# Fitting a small helical binder to the sheet of ribosomal protein bS6

A beta sheet is an awkward surface to bind. It offers no deep pocket, only rows of side chains in which greasy and charged groups sit next to each other. A binder has to cover the greasy ones without leaving the charged ones stranded. The sheet in question belongs to small ribosomal subunit protein bS6 from a Deltaproteobacteria bacterium, and the binder was a helical miniprotein of 78 residues.

Target sequence: MRRYETLFIVDPELTDENLKEVAEKFKNIILADKGHIIKYDEWGKRKLAYPVRKHDYGFYILLDYCGPSDIVNELERNMRIDERVLKYITVKISDSFDQEDLEEIKKAEKPAEIPQEAEKAEEVAAQETIEESSEHEKKVGERVESSESKEEKSSS

Starting binder: SEDDLDKFIDLLRDDKFGSPADIMLNIKIFLENSKDLSEKDYKRIIKVVKEHPLVSDEVIKEIKKLIKKAKKKQKKKQ

Predicted structure:
């Protein structure tokens, strides 16, 4: 058998039901051609580097699978004619992949590991510039008031 | 253009890719939207992807096939 990855981009405007239908269609094509699904992974909506059929986003789905050498032709033929699939690509991962390899992968399942890399905002030491000390002009707007009562309080 | 290629090379090195197919798709899209790439440009792409931990010898063969197809298409446009 050979091992492949097919990554395909689906119309992001599809309902959840249609999205599920698309994914099951292609999984079933793999199974019907005597293939085995190693991994099915929905990556979700991602912005496209270039628009595809006027979509700026696409819903990415990864299929990692193995099977006879003609399985890719059938899978890709079905993707090519499906209007819900915007783009696809298949990559041969291994030219020789047998049942022992498949079992080894299933035994070595690992939890997903999160990439590291924290974002450390750069502290923009933007020249602090404070100096608004111009604020203390206590311009006394209040002493303006002193003559409002006009009645002579105490005059002499 | 060379600025577009430089940005694409930076993208390939940034390595936010989830799988070999992700890398391949990004290359395919870039090639489909680029024109007048030179042999040196193609070699730059291959060099960078060879450094990527997700890229095996088999994946390199697939990338080279993709590039060969893009070159053939560019020639037909003449």
């Amino acid at each position: 058998m050979r091992r492949y990855e097919t990554l395909f981009i689906v119309d992001p405007e599809l309902t959840d039901e249609n999205l599920k239908e698309v994914a099951e269609k292609f999984k079933n094509i793999i199974l019907a051609d005597k293939g085995h699904i190693i991994k099915y992974d929905e990556w979700g909506k991602r912005k496209l580097a270039y628009p595809v059929r006027k979509h700026d986003y696409g819903f990415y789905i990864l299929l990692d699978y193995c099977g006879p050498s003609d399985i890719v032709n059938e899978l890709e033929r079905n993707m090519r004619i499906d209007e819900r699939v915007l783009k696809y690509i298949t990559v041969k991962i291994s030219d020789s992949f047998d049942q022992e390899d498949l079992e080894e992968i299933k035994k070595a399942e690992k939890p997903a590991e999160i990439p590291q890399e924290a974002e450390k905002a750069e502290e923009v030491a933007a020249q602090e510039t404070i100096e608004e000390s111009s604020e203390h002009e206590k311009k006394v707007g209040e002493r303006v008031e002193s003559s409002e009562s006009k009645e002579e309080k105490s005059s002499s | 253009s060379e600025d577009d290629l430089d940005k694409f090379i930076d993208l390939l090195r940034d390595d936010k890719f989830g799988s070999p197919a992700d890398i391949m798709l990004n290359i395919k899209i870039f090639l489909e939207n680029s024109k007048d790439l030179s042999e040196k440009d193609y070699k730059r792409i291959i060099k960078v992807v060879k450094e990527h931990p997700l890229v095996s010898d088999e994946v390199i063969k697939e990338i080279k096939k993709l590039i060969k197809k893009a070159k053939k298409k560019q020639k037909k446009k003449q």

Every structure and binding outcome here was predicted by computer, and none was measured.

In the starting model, the binder's second helix and the loop before it lay across the target's sheet, over hydrophobic residues such as Leu7, Trp43, Ile89 and Val91 and near the charged Glu5, Arg46 and Lys87. Its fourth helix met the target strand that runs from Val91 to Ile93. A script chose the substitutions, always making them in the best binder so far.

## Design 1: Asn26 to Phe

Asn26, in the binder's second helix, had no lasting contact with the target. With Phe in its place, the design was predicted to bind much worse, and no reliable bound arrangement emerged. There was no lost contact to blame, though a large ring may simply not fit where the small amide sat. The starting binder was kept.

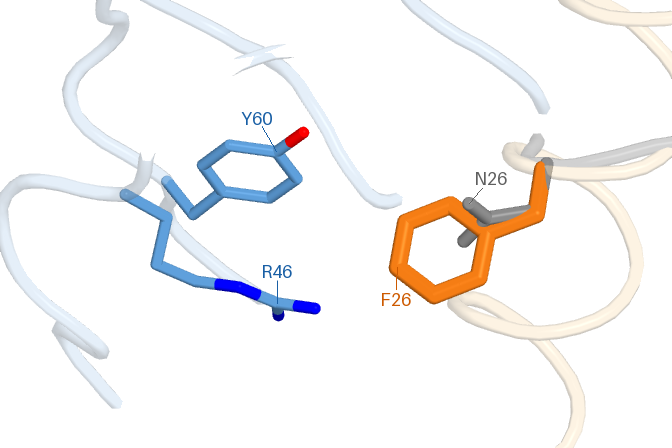
Asn26 to Phe near the target's Arg46 and Tyr60, with the variant overlaid on the earlier pose, the old side chain in gray, the new one in orange and target residues in blue. In every panel, a dashed line is a polar contact in that particular model; some don't hold up in repeat predictions, and the text doesn't count them.

## Design 2: Glu32 to Tyr

Farther along the same helix, Glu32 formed a salt bridge with the target's Lys87. The predicted effect of changing it to Tyr was negative. The tyrosine found no consistent partner, so the binder had probably given up a useful charge pair for nothing. The substitution was dropped.

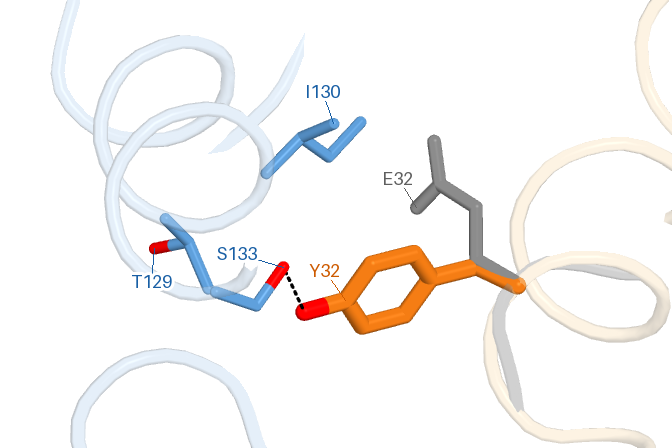
Glu32 to Tyr, with the old binder overlaid on the new pose and the target's Thr129, Ile130 and Ser133 drawn.

## Design 3: Pro20 to Val

Pro20 sat at the start of the second helix, resting against the target's Ile93. The Val version was predicted to bind worse and was set aside.

Val20 touched the target's Val91 instead. The binder's Ile29 picked up the target's Val52, but the backbone of binder Ala21 lost its hydrogen bond to target Glu5. Proline suits the first turn of a helix, and its rigidity may have held the neighboring backbone in place for that bond.

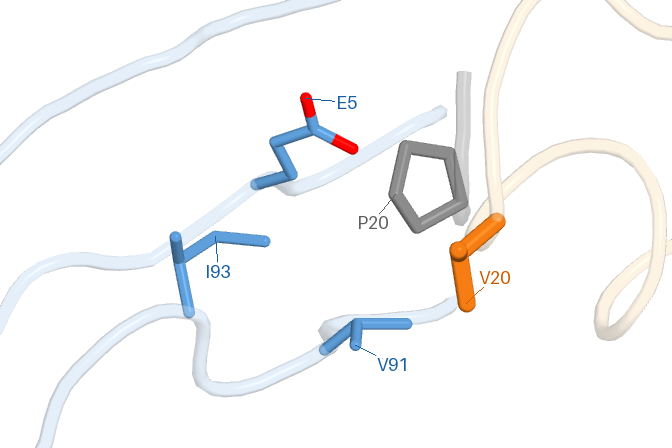
Pro20 to Val, shown with the target's Glu5, Val91 and Ile93.

## Design 4: Ser19 to Gly, Ile29 to Thr and Phe30 to Tyr

The binder's loop residue Ser19 hydrogen-bonded to the target's Glu5 and touched its Trp43 and Leu62. In the second helix, Ile29 leaned on the target's Tyr50, which Phe30 only grazed. Together, the three substitutions left predicted binding about the same, and none was kept.

Gly19 only brushed Glu5 and Trp43, Thr29 still reached Tyr50, and Tyr30 had no regular partner. The binder's Ala21 added a contact with Glu5. The serine's hydrogen bond was apparently dispensable in this combination, although losses and gains could have cancelled.

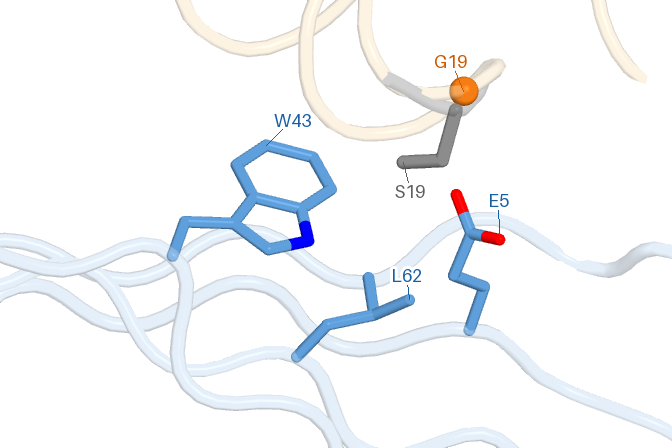
Ser19 to Gly, beside the target's Glu5, Trp43 and Leu62.

## Design 5: Ser19 to Gly, Met24 to Ile and Phe30 to Leu

This design also removed the binder serine that met the target's Glu5, Trp43 and Leu62, and the phenylalanine at the edge of its Tyr50. Met24, in the second helix, lay across the target's Ile89 and Val91.

The predicted effect was strongly negative, with no dependable model of the complex, and the design was discarded. Gly19 had been tolerated in design 4, which casts suspicion on the other two substitutions or on the combination.

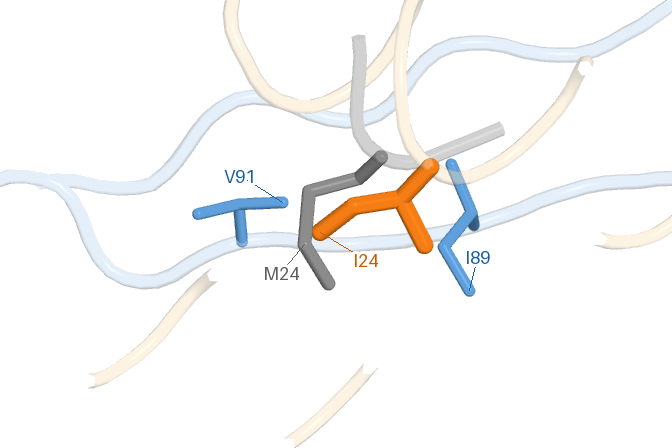
Met24 to Ile, with the target's Ile89 and Val91.

## Design 6: Leu11 to Ser, Ile29 to Leu and Glu62 to Arg

Leu11, in the binder's first helix, did not engage the target. Ile29 touched the target's Tyr50, and Glu62, in the fourth helix, lay along its Val91 and Lys92. Predicted binding was essentially unchanged, so the starting binder stayed in place.

Ser11 remained out of contact, Leu29 met the target's Lys87, and Arg62 hydrogen-bonded to the backbone of its Thr90. The binder's Phe30 and Ala21 gained contacts with Tyr50 and Glu5 respectively, while its Pro20 left Ile93. This looks like an even exchange of contacts.

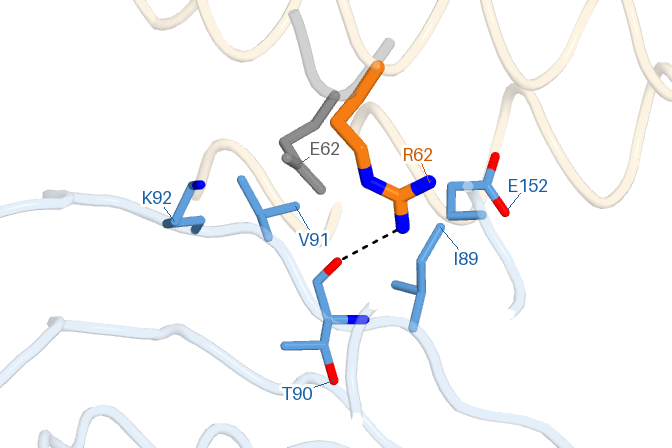
Glu62 to Arg, among the target's Ile89, Thr90, Val91, Lys92 and Glu152.

## Design 7: Ala21 to Val

Ala21, near the start of the second helix, made a backbone hydrogen bond to the target's Glu5. With Val there, the binder was predicted to bind worse, and the substitution was not kept.

Val21 reached the target's Leu7 and Val91, but the binder settled into a different position. Its Ser19 lost both the Glu5 hydrogen bond and the Trp43 contact, and its Pro20 lost Ile93. New contacts from binder Ile29 to Lys87 and Phe30 to Tyr50 did not compensate. The branched side chain probably wedged this end of the helix off the sheet.

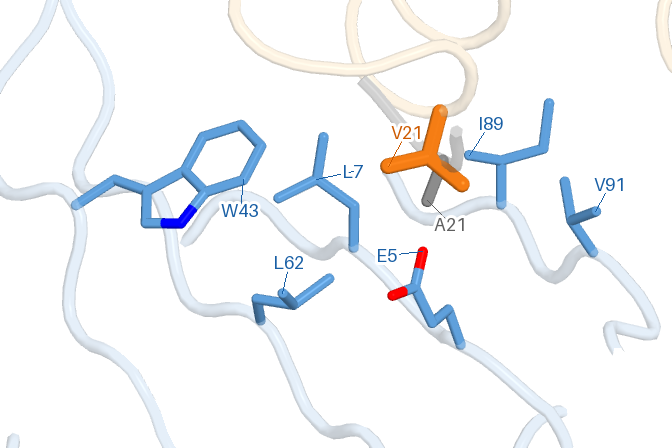
Ala21 to Val, surrounded by the target's Glu5, Leu7, Trp43, Leu62, Ile89 and Val91.

## Design 8: Pro20 to Lys, Val59 to Ile and Glu62 to Val

All three binder residues faced one target strand: Pro20 at Ile93, Val59 at Val91, and Glu62 at Val91 and Lys92. The design was predicted to bind far worse and yielded no trustworthy complex, so it was dropped. Losing the proline may have contributed, as design 3 suggests, but the three effects cannot be separated.

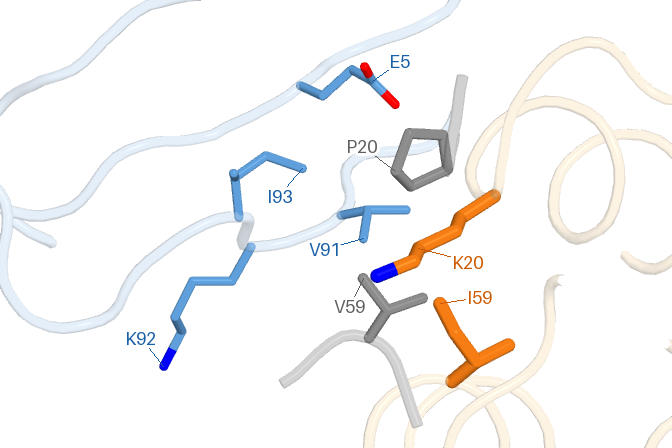
Pro20 to Lys and Val59 to Ile, near the target's Glu5, Val91, Lys92 and Ile93.

## Design 9: Leu11 to Glu

Leu11 sat in the first helix with no persistent target contact. Replacing it with Glu had a positive predicted effect, and this became the best design so far.

Glu11 did not touch the target either, so the contacts do not explain the gain. An indirect effect on the binder's fold or overall charge is possible. Ser at this position had brought no net gain in design 6, although other substitutions accompanied it.

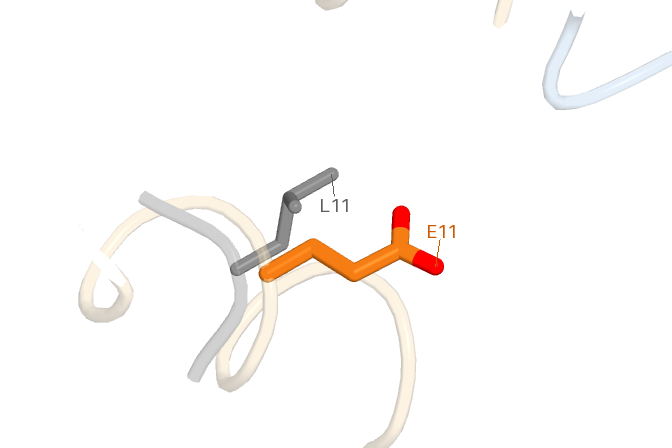
Leu11 to Glu, with no target residue close enough to be drawn.

## Design 10: Ala21 to Phe

In the binder now carrying Glu11, Ala21 still hydrogen-bonded to the target's Glu5 through its backbone. The Phe variant was predicted to bind much worse and was rejected. It could not be placed on the target with any certainty. Taken with the Val result, this suggests that there is little room here: the larger the side chain, the greater the penalty.

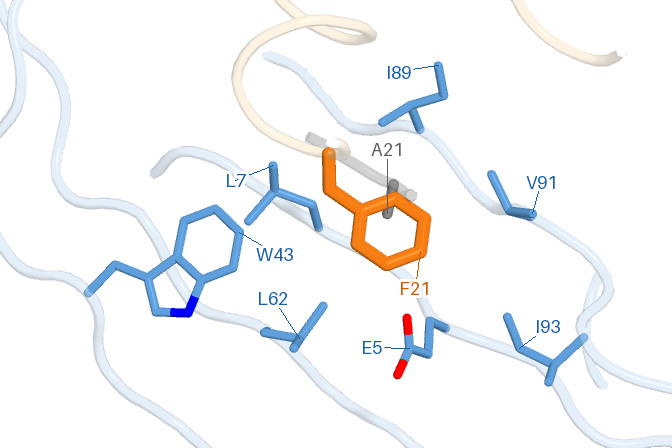
Ala21 to Phe, amid the target's Glu5, Leu7, Trp43, Leu62, Ile89, Val91 and Ile93.

## Design 11: Gly18 to Ile

Gly18, in the loop before the second helix, made only glancing contact with the target's Trp43. For Ile, the predicted effect was negative, and the glycine stayed.

Ile18 did settle against Trp43, and the binder's Ala21 gained the target's Leu7, so the contacts alone do not account for the loss. A side chain that branches next to the backbone may have strained the loop.

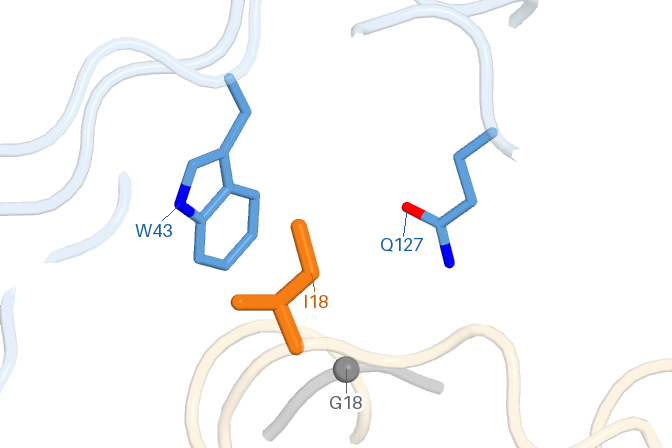
Gly18 to Ile, with the target's Trp43 and Gln127.

## Design 12: Pro20 to Gln, Met24 to Phe and Phe30 to Met

In the best design so far, Pro20 touched the target's Glu5 and Ile93, Met24 covered its Ile89 and Val91, and Phe30 skimmed its Tyr50. Changing all three was predicted to make binding far worse, and none was carried forward.

The binder moved on the target, and Gln20 kept only a faint hold on Glu5 and Ile93. Phe24 still met Ile89 and Val91, while Met30 stayed at the fringe of Tyr50. The missing proline and the bulkier residue at 24 are both plausible causes.

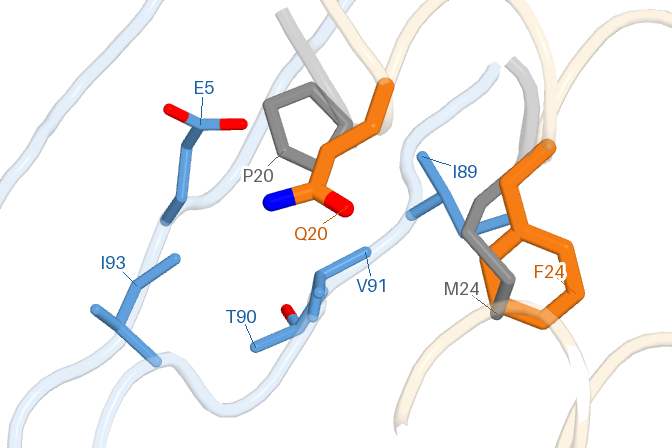
Met24 to Phe and Pro20 to Gln, beside the target's Glu5, Ile89, Thr90, Val91 and Ile93.

## Design 13: Met24 to Ile

Here the methionine over the target's Ile89 and Val91 was changed alone. The design was predicted to bind worse, so Met24 was retained.

Ile24 touched the same two residues, which points to fit as the likely difference. Flexible, unbranched methionine can mold itself to a bumpy surface in a way that Ile or Phe may not. This substitution could explain part of the drop in design 5.

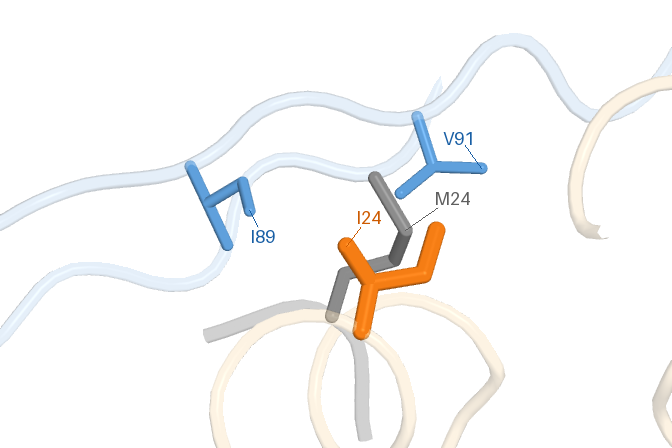
Met24 to Ile on its own, facing the target's Ile89 and Val91.

## Design 14: Lys28 to Phe

Lys28, in the second helix, hydrogen-bonded to the backbone of the target's Tyr88 and lay against its Ile89. With Phe, the binder was predicted to bind better, and it became the best design so far, carrying Glu11 and Phe28.

The ring gave up the hydrogen bond but rested on both Ile89 and Lys87 of the target. Covering Ile89 and the long carbon chain of Lys87 was probably worth more than a hydrogen bond that water could also supply. Removing a positive charge near Lys87 may have helped too.

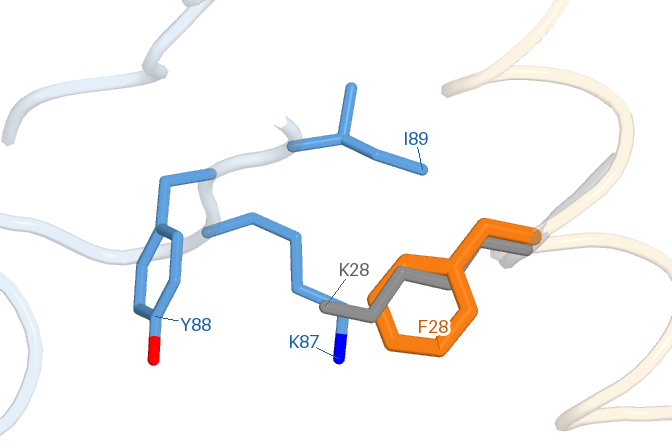
Lys28 to Phe, alongside the target's Lys87, Tyr88 and Ile89.

## Design 15: Asp14 to Tyr, Gly18 to Lys and Lys73 to Arg

Neither Asp14 in the binder's first helix nor Lys73 in its fourth had a stable target contact, and Gly18 just grazed the target's Trp43. The combined predicted effect was positive, and all three joined Glu11 and Phe28 in the best design so far.

Lys18 lay against Trp43, while Tyr14 and Arg73 stayed clear of the target. The binder's Asp22 lost its contact with target Leu7. An unbranched lysine might reach the tryptophan without the strain suspected for Ile, but it was never tested alone and cannot be given the credit.

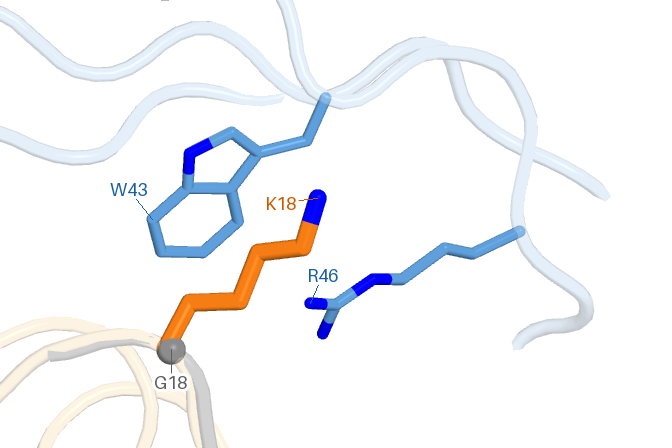
Gly18 to Lys near the target's Trp43 and Arg46, with the old binder overlaid on the new pose.

## Design 16: Lys18 to Val, Pro20 to Tyr and Glu32 to Asp

The binder's Lys18 touched the target's Trp43, Pro20 met its Ile93, and Glu32 paired with its Lys87. This design was predicted to bind much worse, gave no convincing bound structure and was discarded.

Each substitution echoed an earlier setback: a branched residue at 18, a lost proline at 20, and a change to the salt bridge at 32, where Asp keeps the charge but has less reach. Any or all could have been responsible.

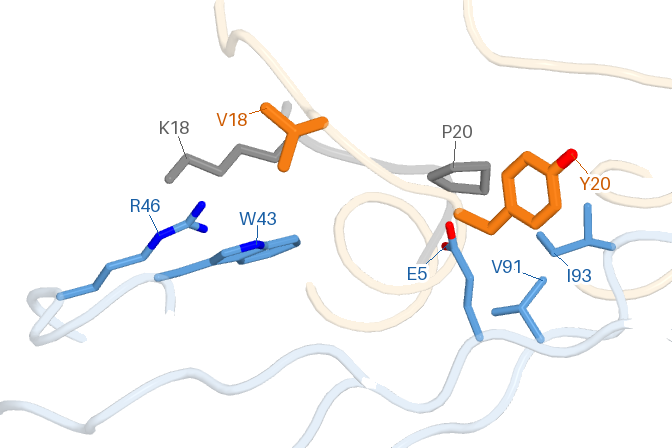
Pro20 to Tyr and Lys18 to Val, with the variant overlaid on the earlier pose and the target's Glu5, Trp43, Arg46, Val91 and Ile93 drawn.

## The final binder

Design 15 was the best overall. It differed from the start by Leu11 to Glu, Asp14 to Tyr, Gly18 to Lys, Lys28 to Phe and Lys73 to Arg. It was predicted to bind far better than the starting binder, and its interface was modelled with confidence.

Final sequence: SEDDLDKFIDELRYDKFKSPADIMLNIFIFLENSKDLSEKDYKRIIKVVKEHPLVSDEVIKEIKKLIKKAKKRQKKKQ

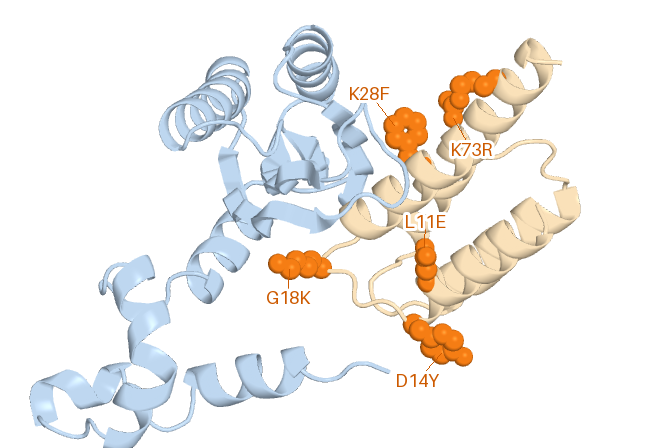
The whole final complex, with the target in pale blue, the binder in pale orange and the side chains that differ from the start as orange spheres.

## What this target wants from a binder

The predictions favor a helix with a hydrophobic face fitted closely to the sheet. Flexible Met24 covered the target's Ile89 and Val91, and aromatic Phe28 covered its Ile89 and Lys87. Binder Leu25, never varied, spanned the target's Leu7, Ile9, Tyr60 and Ile89. The fourth helix added support, with Val59 on the target's Val91, Leu66 on its Ile89, and Glu58 and Glu62 at its Lys92.

At the start of the second helix, the models favor rigid Pro20 and small Ala21, whose backbone bonded to the target's Glu5. Around the edges they favor acidic residues opposite the target's basic ones: Glu32 for Lys87 and, though it went untested, Asp22 for Arg46. Lys18 against the target's Trp43 belonged to a favorable combination, and Glu11 improved predicted binding without touching the target.

The predictions argue against extra bulk at binder position 21, a ring at 26, Ile at 18 or 24, and giving up Pro20 or the salt bridge at 32. Added hydrophobic contact was no guarantee of better predicted binding, and seemed to pay when the binder could make it without being pushed out of place.